Antibody Fv replacements at the surface of a HicB-family protein

The antibody covers an acidic helix and neighbouring strands and loops of its target, a predicted nuclease of the RNase H fold (HicB family) from Succinivibrio dextrinosolvens. All structures and changes in binding described here come from computation, not experiment.

Target: MEKDNLLKYKNYIGSIEYNLKDKVLFGKFLFIDDLISYEGETLGDLEGNFKEAVDDYLQTCAEFGKKPQKSYRGSFNIRTTPLIHHRLSYYAKAKGVSLNRLITDIFNSYIENNQKNI

Starting Fv: VH: EVQLVESGGGLVQPGGSLRLSCAASGFTSNIPKVHWVRQAPGKGLEWVAAINSNYGKYYYADSVKGRFTISADTSKNTAYLQMNSLRAEDTAVYYCSRGLYGRYFAVWGQGTLVTVSS VL: DIQMTQSPSSLSASVGDRVTITCRASQDIYDFLAWYQQKPGKAPKLLIYSATNLESGVPSRFSGSRSGTDFTLTISSLQPEDFATYYCQQYRRKPPTFGQGTKVEIK

Folding the sequences together gives this model.
């Protein structure tokens, strides 16, 4: 969460985007699988409509017995083999970086190498 | 179980008025966003109006602006569509629907027929 | 307004057939598309939201896909209860708009 153009409400994160054709602000929920959007004519409208969309999403989940998805926070657990754990720890020490940093670099490389035309 | 039931349809002369009701049940709180969608006999679906009573916002299709008024009575979990200056082209089955994430329609009533004819 | 152009307007098929219905948006709507099934005299029923996600209780023979502004509803093996009219609907921008419908009939 390093961009100034993010909306936050009740642990949900949303984008701020501009549609030049319609001259309107819009956005969507980030870092969840469900596709939820909002729009507004001003930043104040957009922010209010984002909060409304979050509240509506949570109410909808409650009405239909669905568990609300949570935004990915970048922290999760990995269970791997002792051999892989040891080898990654060895390479991180050899490079003078933390294990987390080494693993993050590996993840970024995988993501970049798995290109699809989107 | 979430249910919506429309009522108030009938035969009315051109230029007349009619008020439709959409009674909601099975929700855990006040009525959320409600939409009206209509279908002329043998034709497709046309969105008509929406209300978000939690935020005091109303929306209308251009074809009904100035003639139709959407409202809600949260104490009765009921939304209303006041239709004035009715025309033959307003003849349709009128559905109310619960819009998920504001705009797609997961729960529909069974509809109420409005016939505008001399 | 975003126009949704649906094709074909009707088709005839037999039980067991693979059926595809397409819907084209007049501008980019990302995955903000829903599919509905409607039987005569009944209200529409949501089948798919977010272009590809099956609504709860919808049989797995239904699927949705997207390529750019083109969306497809597929029924992998048509069943007797699937003879109905199908509508797409965009919800990217207000007002929400529907395709004209595709009637699936018994051959």

Numbering is sequential along each chain, and antibody residues are marked heavy or light. Initially, the heavy chain lies along the target helix from Asn49 to Phe64, while the light chain meets target Phe26 and Leu35 to Glu39.

(1) Heavy Lys33→Val + light Asp31→Asn leaves predicted affinity about the same. The short valine gives up the lysine's packing against target Glu52, and light residue 31 only grazes target Leu35 in either form. Neither original charge appears essential. The starting design remains the current lead.

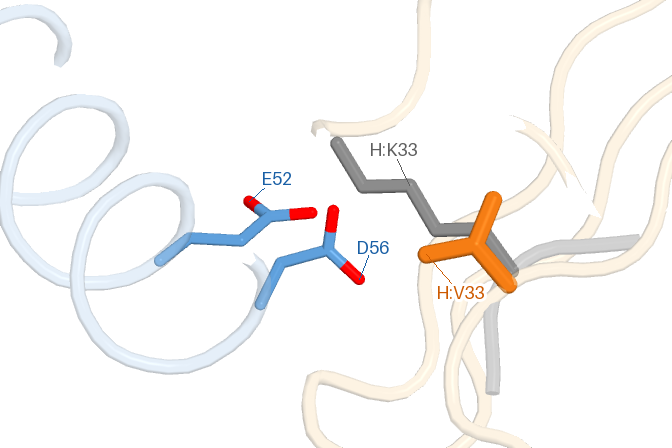
Heavy Lys33→Val near target Glu52 and Asp56, with the old side chain gray, the new one orange and target residues blue. Only one of the repeated predictions is pictured each time, with dashes for its possible hydrogen bonds; only those that persist from model to model count as bonds in the text.

(2) Heavy Tyr101→Phe + light Tyr91→Phe outperforms in silico and becomes the current lead. Heavy residue 101 stays against target Ile36 and Tyr57, adds Asp34, and moves its backbone hydrogen bond from target Asp56 to Thr60. Nearby, heavy Leu100 reaches target Lys66 and heavy Ala106 meets target Phe64. Light Phe91 makes no stable contact, but either replacement could be reseating CDR-H3.

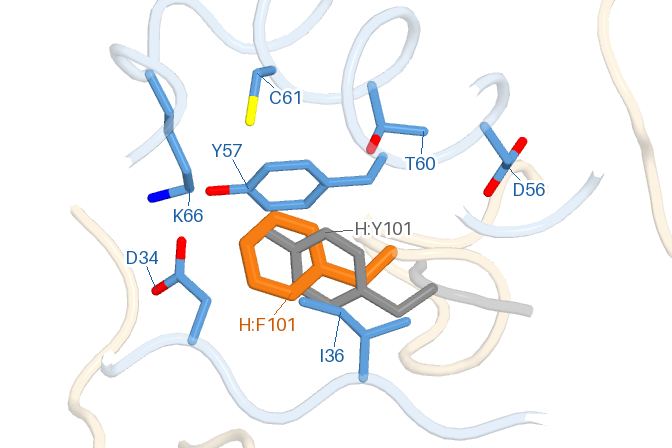
Heavy Tyr101→Phe among target Asp34, Ile36, Tyr57 and Thr60.

(3) With heavy Pro32→Arg + heavy Gly102→Ser + light Lys94→Arg, predicted affinity is lower. The serine adds a hydrogen bond to target Asp56, but neither arginine finds a lasting partner. Light residue 94 loses its backbone bond to target Glu39, and CDR-H2 loses contacts with target Asn49, Glu52 and Asp55. These losses plausibly outweigh the new bond.

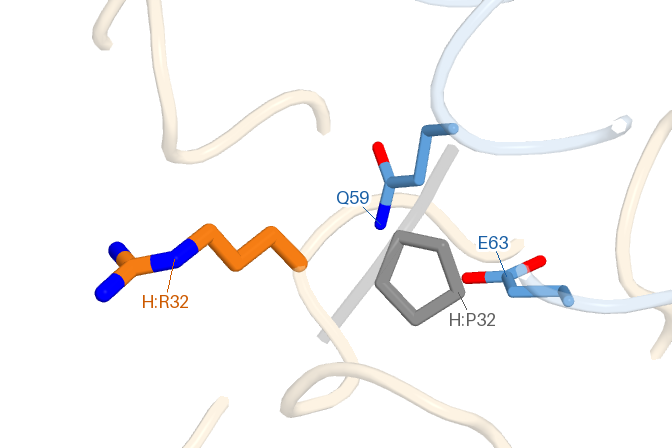
Heavy Pro32→Arg with target Gln59 and Glu63.

(4) Heavy Phe27→Lys + light Arg93→Tyr is expected to hurt. Despite its complementary charge, the lysine scarcely reaches target Glu63, against which the ring had rested. The tyrosine hydrogen-bonds to target Asn19 and Asp22 but cannot keep the salt bridge to Glu39. Either loss could contribute.

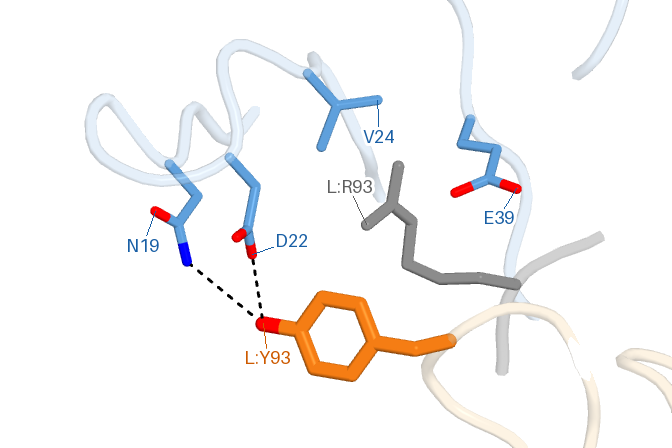
Light Arg93→Tyr with target Asn19, Asp22 and Glu39.

(5) Heavy Asn30→Pro + heavy Tyr55→Ser + heavy Arg103→Asn roughly matches the current lead in silico and is not kept. The antibody shifts on the target, and the proline backbone bonds to target Gln59. The serine hydrogen-bonds to target Glu52 but lacks the tyrosine's reach to Lys51 and Asp55, while the asparagine lets go of target Ser37. Gains and losses may cancel.

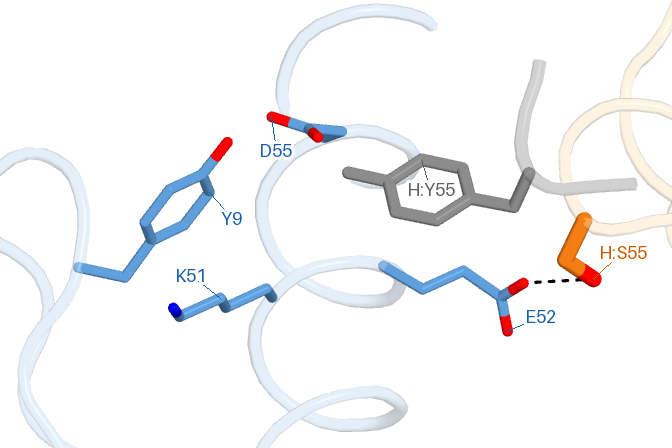
Heavy Tyr55→Ser beside target Lys51, Glu52 and Asp55.

(6) Heavy Lys33→Arg + heavy Tyr59→Phe + light Asp31→Phe underperforms in silico. The arginine preserves the salt bridge to target Glu52, and light Phe31 settles against target Leu35. However, heavy residue 59 loses its faint contacts, light Phe32 leaves target Ile36, and heavy Phe101 loses its bond to target Thr60. Extra packing at the edge may come at the centre's expense.

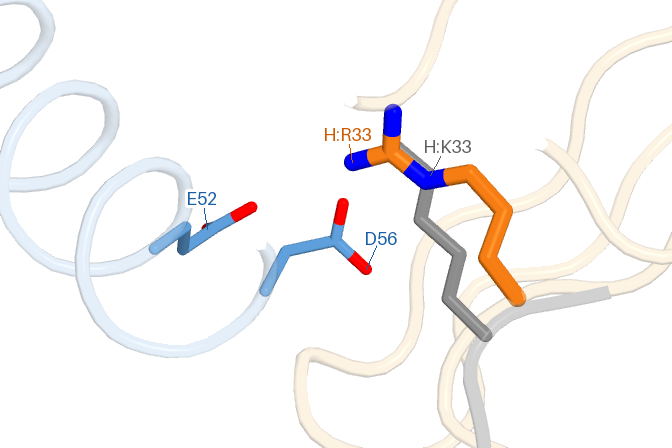
Heavy Lys33→Arg near target Glu52 and Asp56.

(7) For heavy Gly99→Trp + heavy Gly102→Lys, predicted affinity is far lower. The mutant cannot be placed reliably on the target, so its contacts are unknown. Both glycines lay close to the helix, with heavy Gly102 bonding through its backbone to target Asp56. Large side chains may crowd this space or disfavour the loop's shape.

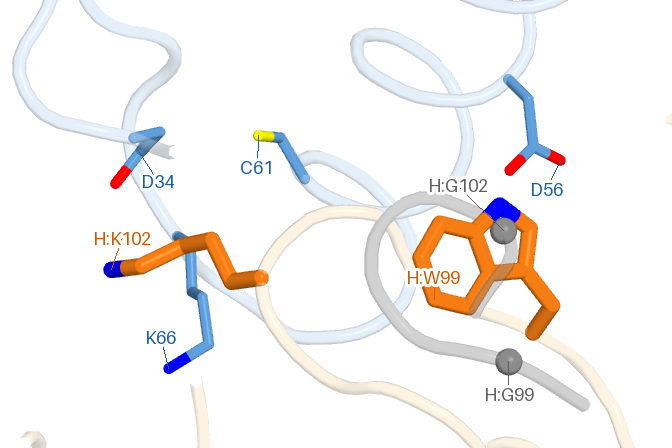
Heavy Gly99→Trp + heavy Gly102→Lys, overlaid on the earlier pose, with target Asp34, Asp56, Cys61 and Lys66.

(8) Heavy Lys57→Ser + heavy Phe101→Tyr is expected to make little difference, and the current lead stands. The serine hydrogen-bonds to target Glu52 in place of a salt bridge. The tyrosine reproduces the phenylalanine's contacts with target Asp34, Ile36, Tyr57 and Thr60. Either ring seems to fit, which cautions against crediting mutant 2's gain to this position alone.

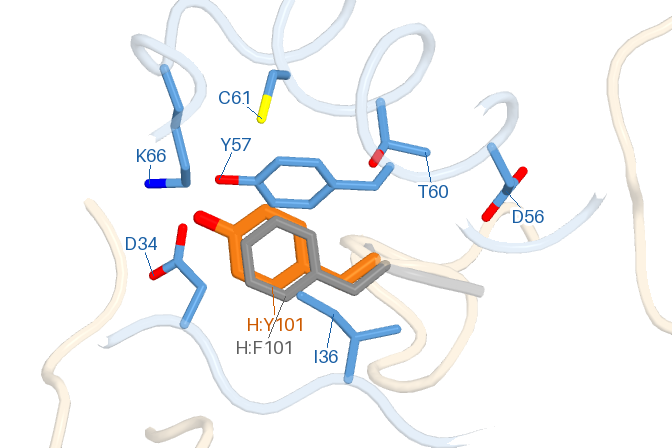
Heavy Phe101→Tyr among target Asp34, Ile36, Tyr57 and Thr60.

(9) Light Asp31→Asn + light Arg92→Leu is expected to help, and both replacements enter the current lead. Light residue 92 moves from target Phe26 to Lys28 and gains a backbone bond to target Ser37, while heavy Phe101 adds packing against target Thr60 and Cys61. An uncharged side chain may sit more comfortably than arginine beside a lysine. The asparagine still only brushes target Leu35 and brought no evident gain in mutant 1, although neither replacement is tested alone.

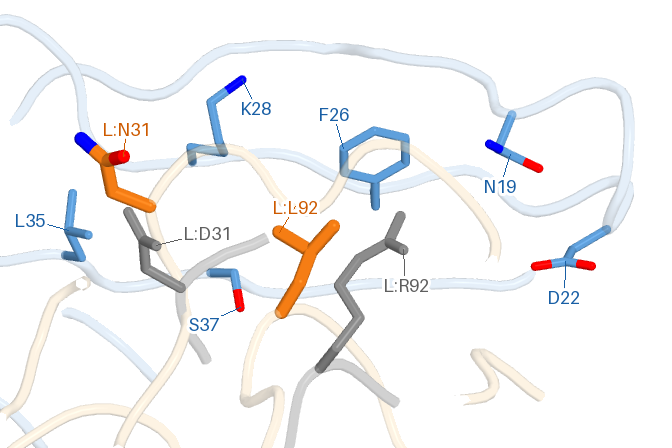
Light Asp31→Asn + light Arg92→Leu with target Phe26, Lys28, Leu35 and Ser37.

(10) Heavy Phe101→Asn + light Gln27→Tyr + light Phe32→Met underperforms by a wide margin in silico. The asparagine bonds to the backbone of target Leu35 but abandons the ring's broad packing, including target Ile36, Tyr57 and Cys61. The methionine also misses target Ile36, and the tyrosine keeps target Asn19 but loses Asp22. Uncovering the largely nonpolar centre is a likely cause.

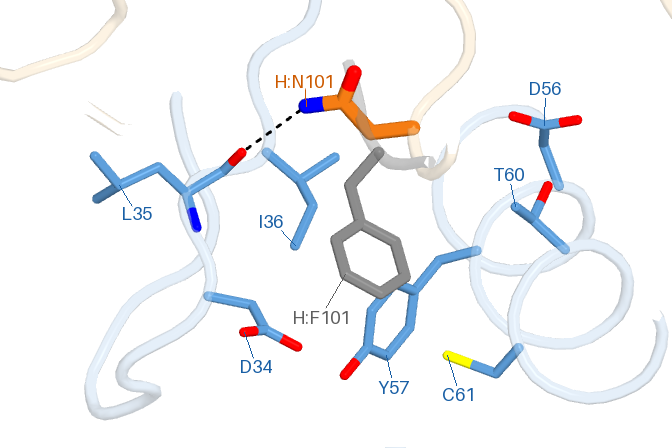
Heavy Phe101→Asn with target Leu35, Ile36, Tyr57 and Cys61.

(11) With heavy Leu100→Tyr + light Ser50→Ile + light Leu92→Gln, predicted affinity is much lower. No dependable model of the complex emerges. The original residues lay against target Phe64, Leu35 and Lys28, respectively. Added bulk at the first two sites or polarity at the third could interfere, but there are no new contacts to show which.

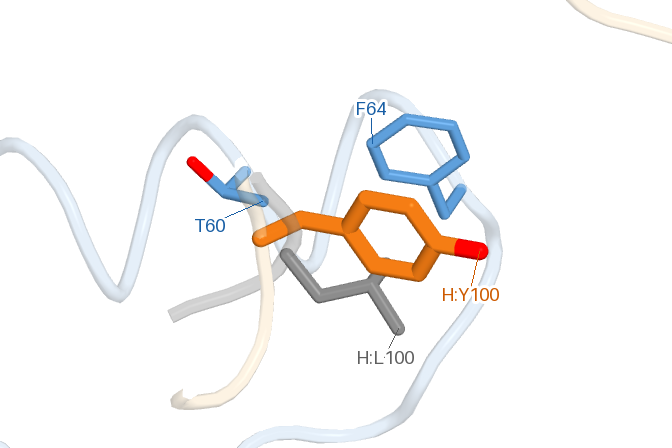
Heavy Leu100→Tyr near target Thr60 and Phe64.

(12) Heavy Pro32→Arg + heavy Tyr55→Ser leaves predicted affinity essentially unchanged and is set aside. Unlike in mutant 3, the arginine forms salt bridges with target Asp56 and Glu63 and hydrogen bonds with Gln59 and Thr60. Meanwhile, the serine forfeits packing against target Glu52 and a bond to Asp55, and heavy Phe27 leaves target Glu63, possibly offsetting the new charge pairs.

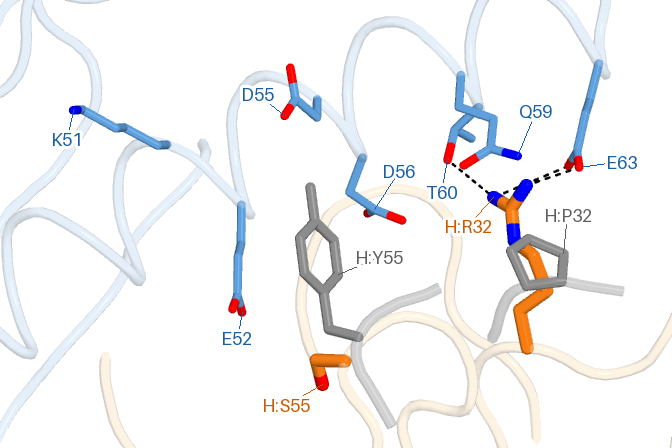
Heavy Pro32→Arg + heavy Tyr55→Ser along target Glu52, Asp55, Asp56 and Glu63.

(13) For heavy Ser29→Asn + heavy Pro32→Arg + light Lys94→Arg, predicted affinity is higher, making this mutant the current lead. Heavy Arg32 again bridges target Asp56 and Glu63, now with heavy Tyr55 retained. The asparagine has no stable partner, and light Arg94 keeps the lysine's contacts with target Glu39. The new bridges are a plausible source of the gain, but context matters: mutant 3 carries both arginines too, with heavy Ser102 and on an earlier background.

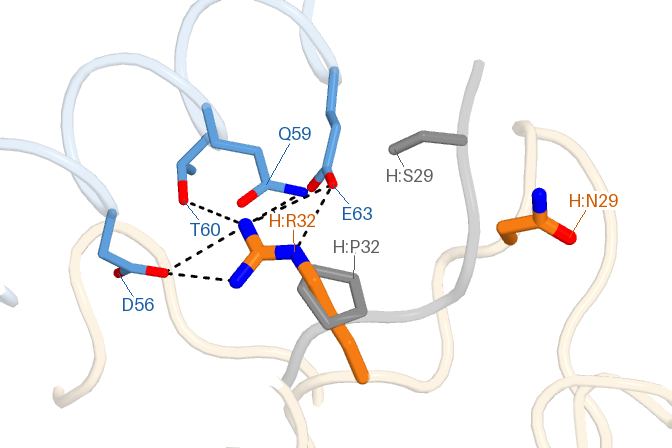
Heavy Ser29→Asn + heavy Pro32→Arg with target Asp56, Gln59, Thr60 and Glu63.

(14) Heavy Arg32→Gln + light Asn31→Ser + light Phe32→Met is expected to hurt. Neutral glutamine loses the arginine's hold on the acidic helix, and the serine remains marginal at target Leu35. As in mutant 10, the methionine fails to reach target Ile36. The effects of lost charge pairing and lost ring packing cannot be separated.

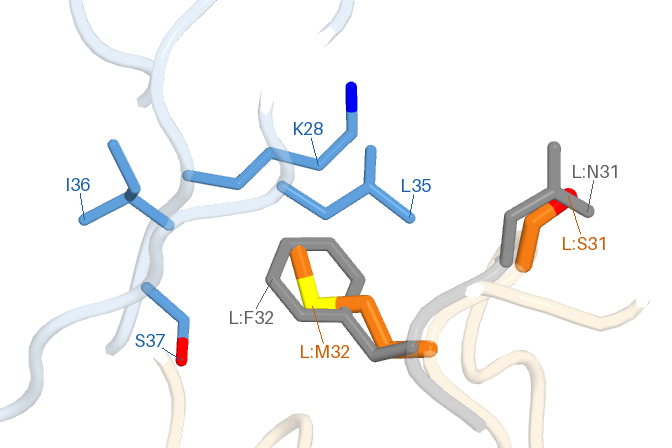
Light Asn31→Ser + light Phe32→Met with target Lys28, Leu35, Ile36 and Ser37.

The best design is mutant 13, whose predicted affinity is far higher than that of the starting Fv and whose interface is modelled with confidence. It carries heavy Ser29→Asn + Pro32→Arg + Tyr101→Phe and light Asp31→Asn + Tyr91→Phe + Arg92→Leu + Lys94→Arg.

Final Fv: VH: EVQLVESGGGLVQPGGSLRLSCAASGFTNNIRKVHWVRQAPGKGLEWVAAINSNYGKYYYADSVKGRFTISADTSKNTAYLQMNSLRAEDTAVYYCSRGLFGRYFAVWGQGTLVTVSS VL: DIQMTQSPSSLSASVGDRVTITCRASQDIYNFLAWYQQKPGKAPKLLIYSATNLESGVPSRFSGSRSGTDFTLTISSLQPEDFATYYCQQFLRRPPTFGQGTKVEIK

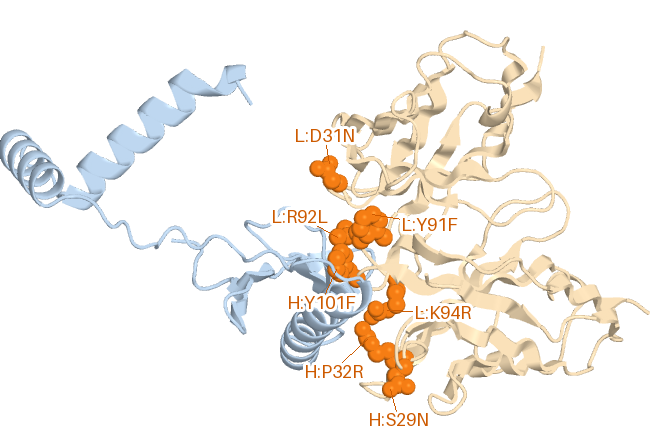
The final complex, with the target pale blue, the antibody pale orange and side chains that differ from the start as orange spheres.

Against this target, the predictions favor an aromatic centre flanked by positive charge. The centre calls for Phe or Tyr at heavy 101 against target Tyr57 and its neighbours, Phe at light 32 over target Leu35 and Ile36, and Leu at heavy 100 against target Phe64. Leucine suits light 92, near target Phe26 and Lys28. On one flank, basic side chains at heavy 32 and 98 pair with the target's Asp56 and Glu63 patch. On the other, arginines at heavy 103 and light 93 meet target Glu39 and Asp22. The lysines at heavy 33 and 57 appear more replaceable.

The predictions disfavor bulky residues in place of the heavy 99 and 102 glycines, loss of the central rings, and added contacts that displace existing ones. Because every mutant combines replacements, these preferences for individual positions remain inferences.